A tyrosine projects from a helix of the cell division protein ZapA from Acidobacteriota, with an arginine one turn away and an acidic helical stretch further along the chain. This surface is the target for a 126-residue nanobody. All the structures and binding effects described here are computed predictions, and none comes from a laboratory experiment.

Target sequence: MSEPSEFTSRIVSVEIQGLRYPVKSDLSADYVARLAAYVDGKMQDAANQVPIGESTKLAVVAALNIADEFFRSRDEDRDDASELVRRAEHLEQLIDEALKE

Starting nanobody: EVQLVESGGGLVQAGGSLRLFCAASGFTVSNRLVAWLRQAPGKRREWVADITNDGLPIYADSVKDRFTISRDNAKNTVSLQMNSLKPEDTAIYFCARGKTPGPLPSDYDDSDYPYWGQGTQVTVSS

This is the structural model for those sequences.
């Protein structure tokens, strides 16, 4: 794993659930803020199922929901790719048949 | 099959407004990041705005406060309301689906958006 240079690393302060966190990253400040807002939204969505004051559990539920979305999106892409392969094979067959004249 | 079809482009005078639409098929717009990107003549494509699966919008600094991205889940469309248009906004505007449901960097790589529409021309005259 390659490490970023020290000149590209920075500390970005983000707010999640009313608390500020220093985040050291070689990513842009705008992107880190976008990630934080996304995580914050996931934690707010999960708040109905976690007792007040249980912020660690809230973060775990949010992380599980993010992971679930990621793996579901990969499964959807795999299904789309299989359909595209079948359609491409069908088109090749039609083209081959048309060219046999 | 994933398809994205843009509409709503046209010619408008500076200071005017346009609303672009992106009709999606083959996927549900609330399951993916959907973005607007644009390409001005002789320039590289640039990211303009996107909206995550959760409906979190973000904008490039150059369009912030003038453009609004929104989503209509019932019609499976994403739209871009463009106000206070400037000649610098002249470009072909593309709708694209991100590889992830959640955020992607504003300094995108082409691999971040595997699906693109054909684009719609926006021309802002002075």
């Amino acid at each position: 794993m390659s490490e970023p240079s020290e000149f590209t690393s920075r500390i970005v302060s983000v707010e999640i659930q009313g608390l500020r966190y220093p985040v050291k990253s070689d990513l842009s400040a705008d992107y880190v803020a976008r990630l934080a807002a996304y995580v914050d939204g996931k934690m707010q969505d999960a708040a109905n199922q976690v007792p007040i004051g249980e912020s660690t559990k809230l973060a775990v539920v949010a992380a599980l929901n993010i992971a679930d979305e990621f793996f579901r999106s990969r499964d959807e892409d795999r299904d789309d790719a299989s359909e595209l392969v079948r359609r491409a094979e069908h088109l090749e067959q039609l083209i081959d048949e048309a060219l046999k004249e | 099959e994933v398809q994205l079809v843009e509409s709503g482009g046209g010619l408008v005078q500076a200071g005017g407004s346009l609303r672009l639409f992106c009709a999606a098929s083959g996927f549900t717009v609330s399951n993916r990041l959907v973005a607007w990107l644009r390409q001005a003549p002789g320039k590289r494509r640039e990211w303009v705005a996107d909206i995550t699966n959760d409906g979190l919008p973000i904008y490039a600094d150059s369009v912030k406060d003038r453009f609004t991205i929104s989503r209509d889940n019932a019609k499976n469309t994403v739209s871009l309301q463009m106000n206070s248009l400037k000649p610098e906004d002249t470009a072909i505007y593309f709708c694209a689906r991100g590889k992830t449901p959640g955020p992607l960097p504003s300094d995108y790589d082409d691999s971040d958006y595997p699906y693109w529409g054909q684009g719609t021309q926006v021309t802002v005259s002075s």

Residues are numbered sequentially along each chain, without an antibody numbering scheme, which makes that target pair Tyr38 and Arg34. Mutations are always in the nanobody, whose binding loops are CDR1, CDR2 and CDR3. Each mutant is compared with the parent sequence, meaning the best design so far, and a mutation is carried forward only where stated.

## Pro103Ser

In CDR3, Pro103 rests against target Arg34, Leu35 and Tyr38 and makes a backbone hydrogen bond to Tyr31. Does Pro103Ser improve binding, or is it a liability?

Prediction: It's a liability. The mutant cannot be placed reliably on ZapA. Serine probably lacks the rigidity and nonpolar surface that the proline ring supplies.

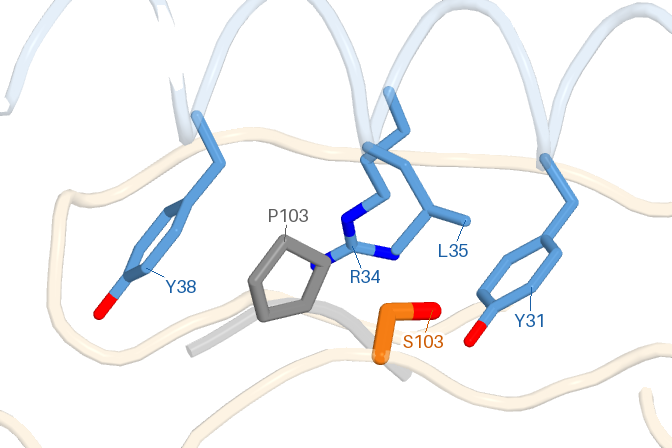
Pro103Ser, with the old side chain in grey, the new one in orange, and target Tyr31, Arg34, Leu35 and Tyr38 in blue. In every panel, a dashed line is a polar contact in that particular model; only those that persist from model to model count as bonds in the text.

## Leu104Trp

The next CDR3 residue, Leu104, only grazes target Tyr31. Is binding stronger or weaker with Leu104Trp?

Prediction: Weaker. No dependable bound arrangement emerges. Although leucine makes little contact, the much larger tryptophan may be hard to accommodate without disturbing the loop.

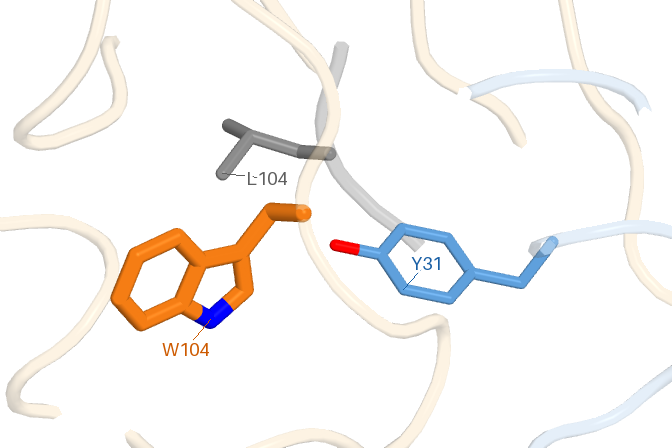
Leu104Trp beside target Tyr31.

## Pro103Asn

Pro103Asn puts a polar amide in place of the ring lying against target Arg34, Leu35 and Tyr38. Is it affinity-enhancing, affinity-reducing or affinity-neutral?

Prediction: Strongly affinity-reducing. The nanobody's placement becomes uncertain. Like serine, asparagine loosens the backbone, and its amide may be costly to bury here.

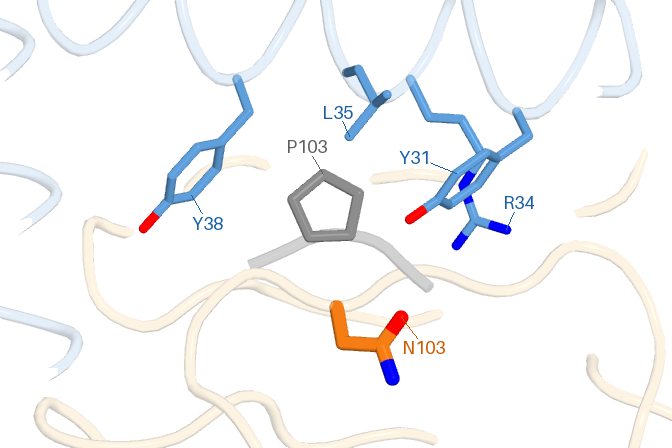
Pro103Asn with target Tyr31, Arg34, Leu35 and Tyr38.

## Leu56Val

Leu56 in CDR2 leans on target Ala37 and Tyr38. Does Leu56Val improve binding, or is it a liability?

Prediction: Neither; it's about neutral. The shorter valine gives up that packing and just brushes target Arg34, while nanobody Asp54 loses its packing and salt bridge with target Lys42. Asp54 also escapes the like charge of target Asp45, which may offset the losses.

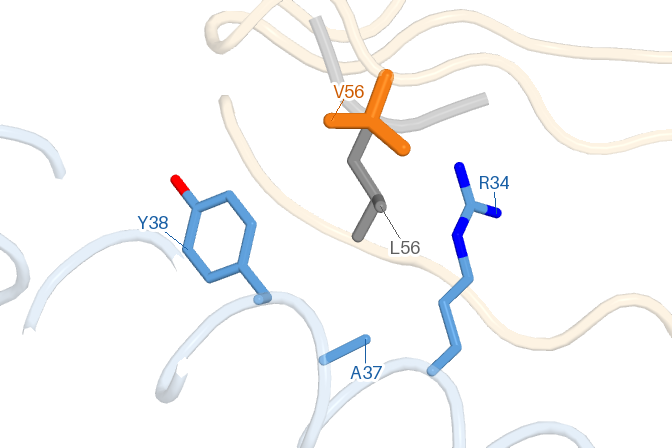
Leu56Val with target Arg34, Ala37 and Tyr38.

## Asp50Arg

Asp50 in CDR2 forms a salt bridge with target Arg34. Which word fits the binding of the Asp50Arg mutant, stronger or weaker?

Prediction: Weaker. The complex cannot be modelled with confidence. Reversing the charge probably turns an attraction to Arg34 into repulsion between arginines.

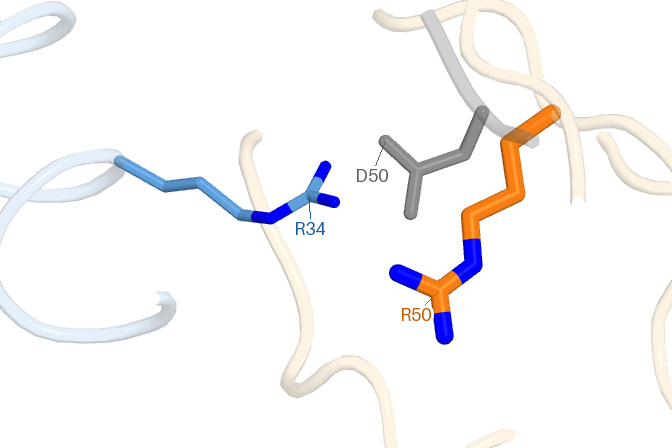
Asp50Arg beside target Arg34.

## Phe27Tyr

Phe27 in CDR1 makes glancing contact with target Glu76. Does Phe27Tyr, which adds a hydroxyl, enhance affinity, reduce it or leave it unchanged?

Prediction: Affinity is about unchanged. Tyrosine settles against target Asp80, while nanobody Asp54 stops packing against target Lys42. The changes may cancel, or both may matter little.

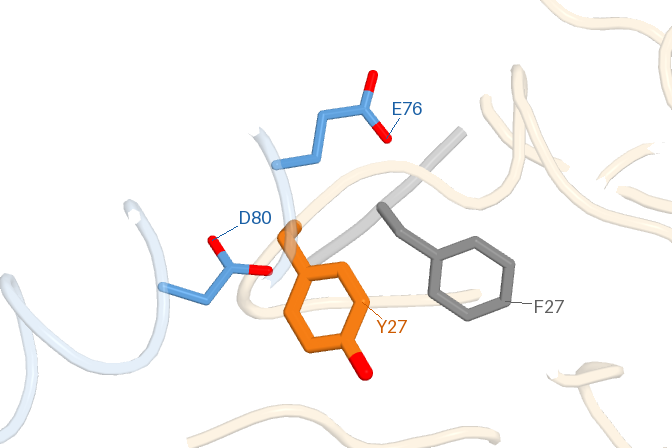
Phe27Tyr with target Glu76 and Asp80.

## Ile58Gly

Ile58 in CDR2 presses against target Arg34. Does removing its side chain through Ile58Gly improve binding, or is it a liability?

Prediction: It improves binding greatly, and this mutant becomes the parent sequence. Glycine hardly touches Arg34, but nanobody Arg97 gains salt bridges to target Glu76 and Asp80, and Pro101 gains packing against target Phe70. Nanobody Arg32 loses its hydrogen bond to the backbone of target Ser73. Less bulk or a freer backbone may let the whole nanobody seat itself better.

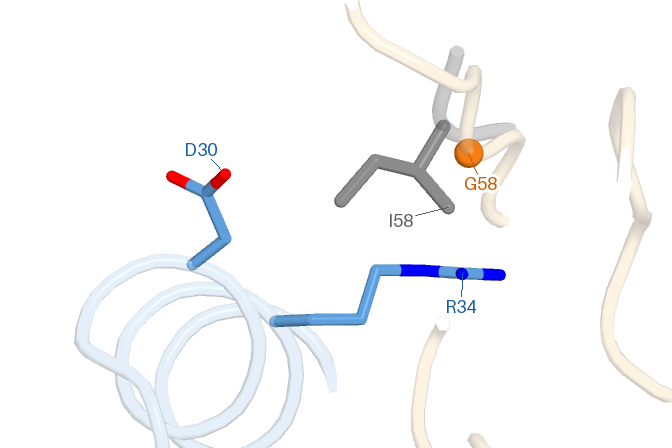
Ile58Gly with target Asp30 and Arg34.

## Asp50Tyr

Asp50Tyr replaces the acid paired with target Arg34 by an uncharged aromatic residue. Is binding stronger or weaker?

Prediction: Much weaker. Tyrosine lies against Arg34 and hydrogen-bonds to it, but the salt bridge is gone. So are nanobody Leu56's backbone hydrogen bond to Arg34 and Arg97's bridge to target Glu76. Together with Asp50Arg, this suggests that the negative charge matters.

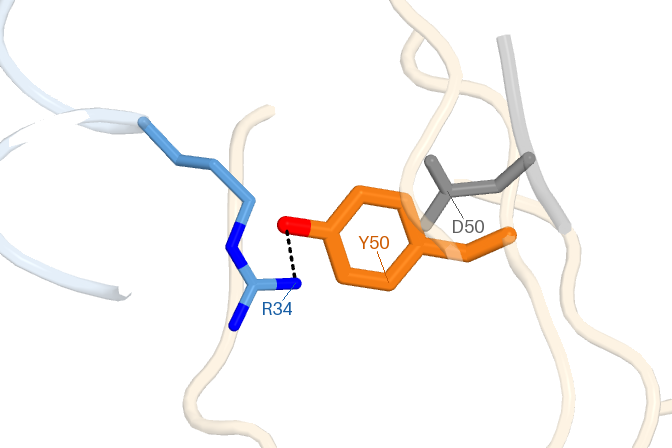
Asp50Tyr beside target Arg34.

## Pro105Met

Pro105 in CDR3 sits against target Tyr31. Is Pro105Met affinity-enhancing, affinity-reducing or affinity-neutral?

Prediction: Affinity-reducing. Methionine still meets Tyr31, but nanobody Pro103 loses its backbone hydrogen bond to that residue, and Arg97 loses its bridges to target Glu76 and Asp80. Nanobody Arg32 regains its bond to the backbone of target Ser73. Proline probably helps by shaping the loop.

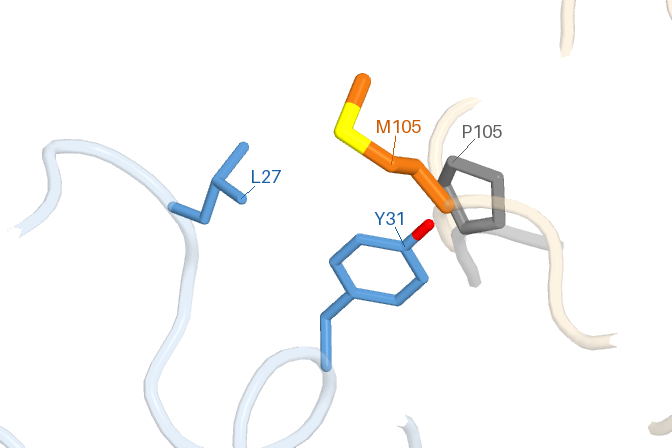
Pro105Met with target Leu27 and Tyr31.

## Pro105Val

Pro105Val exchanges the same ring on target Tyr31 for a branched side chain of similar size. Does it improve binding, or is it a liability?

Prediction: It's a liability. Valine keeps the packing, yet Pro103's hydrogen bond to target Tyr31 and Arg97's bridge to target Glu76 disappear again. Nonpolar contact apparently cannot replace proline's backbone constraint.

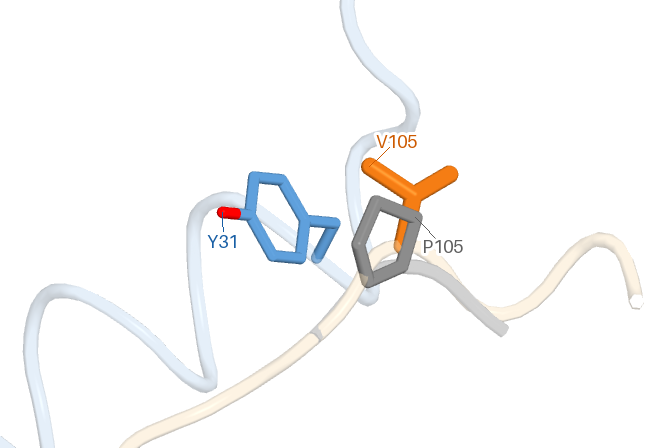
Pro105Val beside target Tyr31.

## Pro57Ile

Pro57 in CDR2 scarcely reaches target Arg34. Does the Pro57Ile mutant bind more strongly or more weakly?

Prediction: More weakly. Isoleucine's contact with Arg34 is just as faint, but nanobody Arg97 loses its bridge to target Glu76, and Pro101 its packing against target Phe70. Local contacts do not explain the result; an altered CDR2 shape may shift the nanobody.

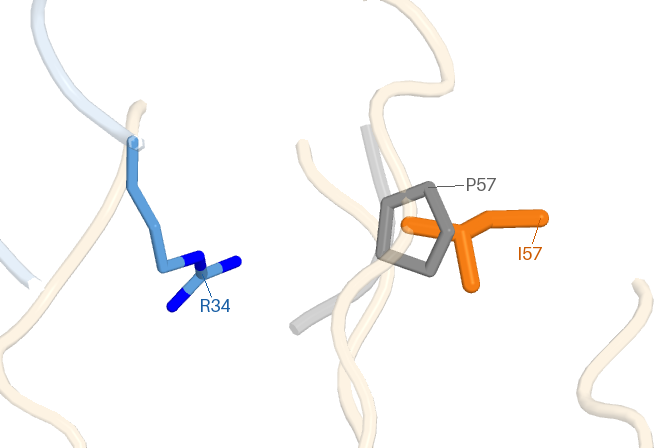
Pro57Ile beside target Arg34.

## Pro103Met

Pro103Met offers a flexible nonpolar chain where proline meets target Tyr31, Arg34, Leu35 and Tyr38. Which category fits: affinity-enhancing, affinity-reducing or affinity-neutral?

Prediction: Sharply affinity-reducing. There is no trustworthy bound structure to inspect. Since a nonpolar replacement fares poorly alongside the polar ones, proline's compact shape and rigidity seem to be what counts.

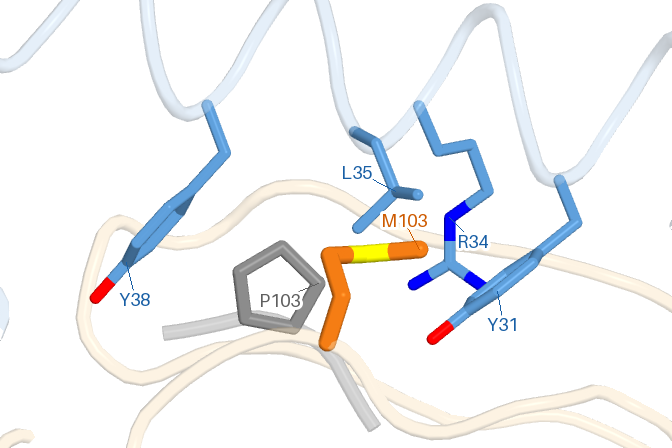
Pro103Met with target Tyr31, Arg34, Leu35 and Tyr38.

## Leu33Asn

Leu33 in CDR1 lightly brushes target Arg34. Does Leu33Asn help binding, or is it a liability?

Prediction: It's a liability. Asparagine makes no lasting target contact. Nanobody Leu56 loses its backbone hydrogen bond to Arg34, and Arg97 its bridges to target Glu76 and Asp80. Leucine may support the neighbouring loops in a way that a polar residue cannot.

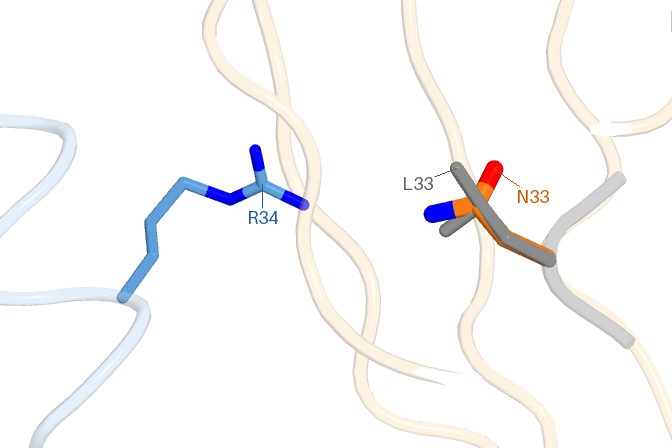
Leu33Asn beside target Arg34.

## Tyr113Phe

Tyr113 in CDR3 has no persistent contact with ZapA. When Tyr113Phe removes its hydroxyl, is binding stronger or weaker?

Prediction: Weaker. Phenylalanine also stays off the target. Nanobody Arg97 loses its bridge to target Asp80, and Pro103 loses its hydrogen bond to target Tyr31 and its packing against Leu35, although Arg32 regains its bond to the backbone of target Ser73. The effect looks indirect, perhaps because the hydroxyl helps organise CDR3.

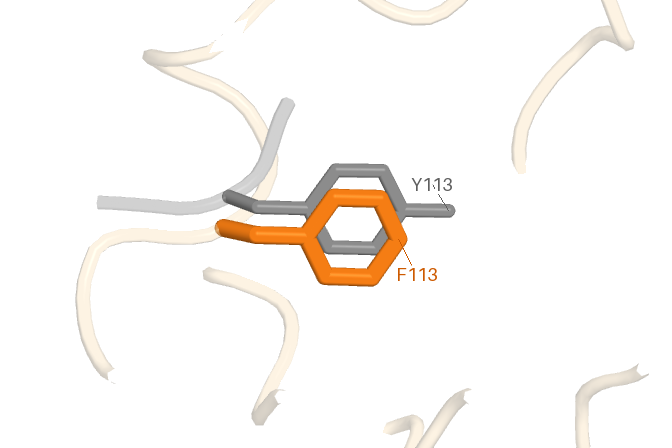
Tyr113Phe, with no target residue near enough to be drawn.

## Pro101Phe

Pro101 in CDR3 nestles against target Glu69, Phe70 and Ser73. Is Pro101Phe affinity-enhancing, affinity-reducing or affinity-neutral?

Prediction: Affinity-reducing by a wide margin. The mutant finds no convincing position on ZapA. A bulky aromatic ring probably crowds the helix, and the loop also loses proline's constraint.

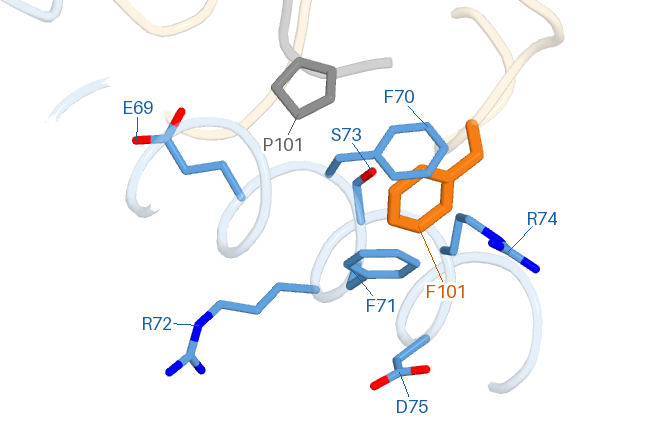
Pro101Phe laid onto the parent sequence's pose, with the target stretch from Glu69 to Asp75.

## Pro101Ser

Pro101Ser puts a small polar residue where the ring meets target Glu69, Phe70 and Ser73. Does it improve binding, or is it a liability?

Prediction: It's a liability. Serine only skims target Tyr38, Glu69 and Ser73. Nanobody Arg97 loses its bridge to target Glu76, while Arg32 recovers its bond to the Ser73 backbone. Serine probably fits more easily than phenylalanine but cannot reproduce proline's snug packing.

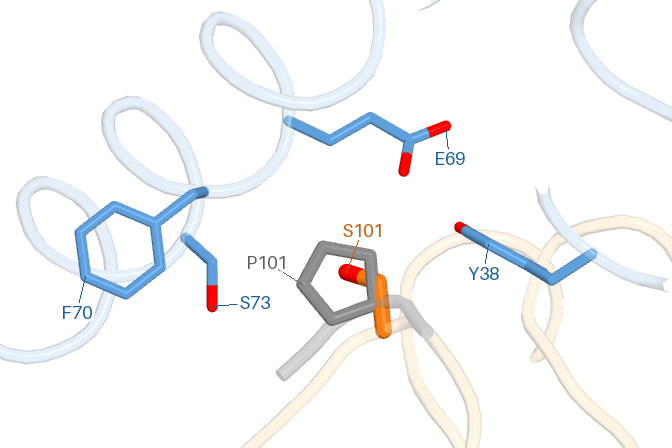
Pro101Ser with target Tyr38, Glu69, Phe70 and Ser73.

## Thr52Leu

Thr52 in CDR2 lies against target Tyr38. Which word fits binding after Thr52Leu, stronger or weaker?

Prediction: Far weaker. Leucine still contacts Tyr38, but nanobody Asp54 loses its salt bridge to target Lys42 and its proximity to the like charges of Asp45 and Glu69. Leu56Val loses that bridge at little predicted cost, so the contacts do not fully explain the drop. Leucine's extra bulk may distort the loop.

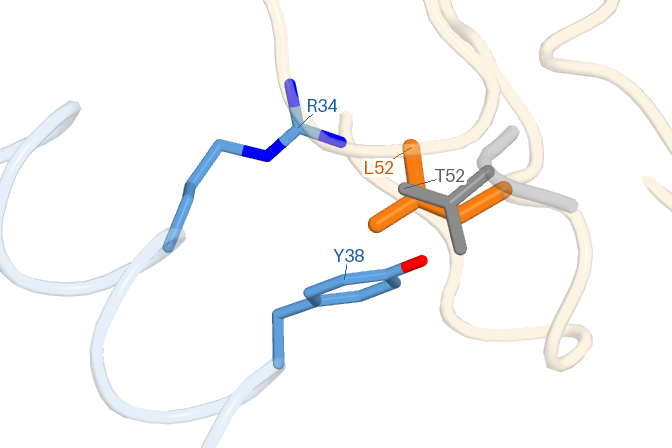
Thr52Leu with target Arg34 and Tyr38.

## Tyr115Phe

Tyr115 in CDR3 makes marginal contact with target Asp80 and Ala81. Is Tyr115Phe affinity-enhancing, affinity-reducing or affinity-neutral?

Prediction: Affinity-enhancing, and the mutation joins Ile58Gly in the parent sequence. Phenylalanine rests against target Asp77 and Asp80. With no hydroxyl to accommodate or strip of water, the ring may sit closer to the helix.

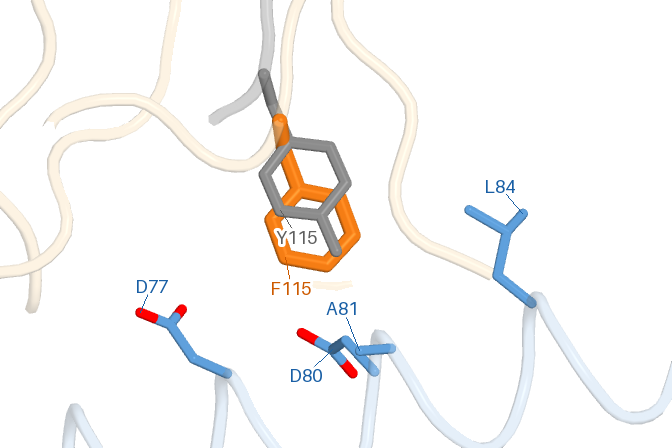
Tyr115Phe with target Asp77, Asp80, Ala81 and Leu84.

## Pro103Glu

Pro103Glu introduces a negative charge where proline lies against target Arg34, Leu35 and Tyr38. Does it improve binding, or is it a liability?

Prediction: It's a severe liability. The bound arrangement is left uncertain. Any attraction to Arg34 is probably outweighed by losing the ring and placing a charge beside Leu35.

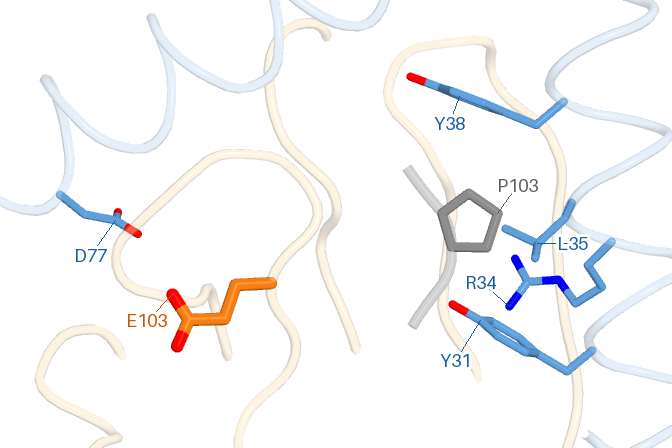
Pro103Glu laid onto the parent sequence's pose, with target Tyr31, Arg34, Leu35, Tyr38 and Asp77.

## What ZapA wants from a binder

The best design overall carries Ile58Gly and Tyr115Phe and is predicted to bind far better than the starting nanobody.

Final sequence: EVQLVESGGGLVQAGGSLRLFCAASGFTVSNRLVAWLRQAPGKRREWVADITNDGLPGYADSVKDRFTISRDNAKNTVSLQMNSLKPEDTAIYFCARGKTPGPLPSDYDDSDYPFWGQGTQVTVSS

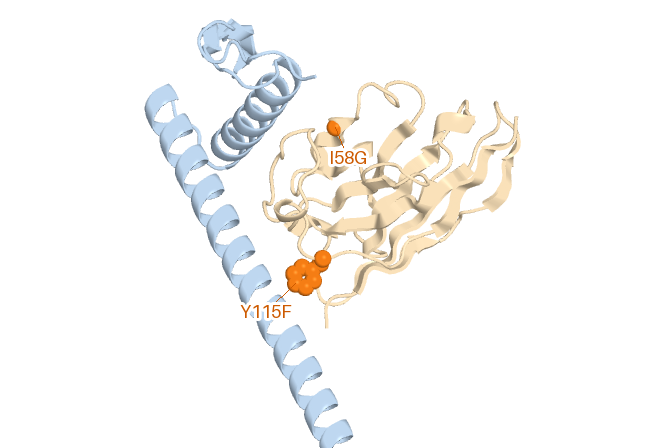
The whole final complex, with ZapA in pale blue, the nanobody in pale orange and the side chains that differ from the start as orange spheres.

The predictions favour a CDR3 shaped by prolines, with Pro101 against target Glu69, Phe70 and Ser73, Pro103 against Arg34, Leu35 and Tyr38, and Pro105 against Tyr31. They also favour complementary charges. Nanobody Asp50 pairs with target Arg34, while nanobody Arg32 and Arg97 engage target Glu76 and Asp77, with Arg97 also reaching Asp80. Neither nanobody arginine is mutated, so their value is inferred from contacts.

Around target Tyr38, the modelled interface uses a compact Thr52, a hydrogen-bonding Asn53 and a nonpolar residue at 56, where leucine and valine fare similarly. Glycine is preferred to isoleucine at 58, and phenylalanine to tyrosine at 115.

The predictions argue against replacing the CDR3 prolines, removing the negative charge at 50, or adding bulk at 52 or 104. They also favour keeping nanobody Leu33, Pro57 and Tyr113, which make little or no contact with ZapA but appear to hold the contacting residues in place.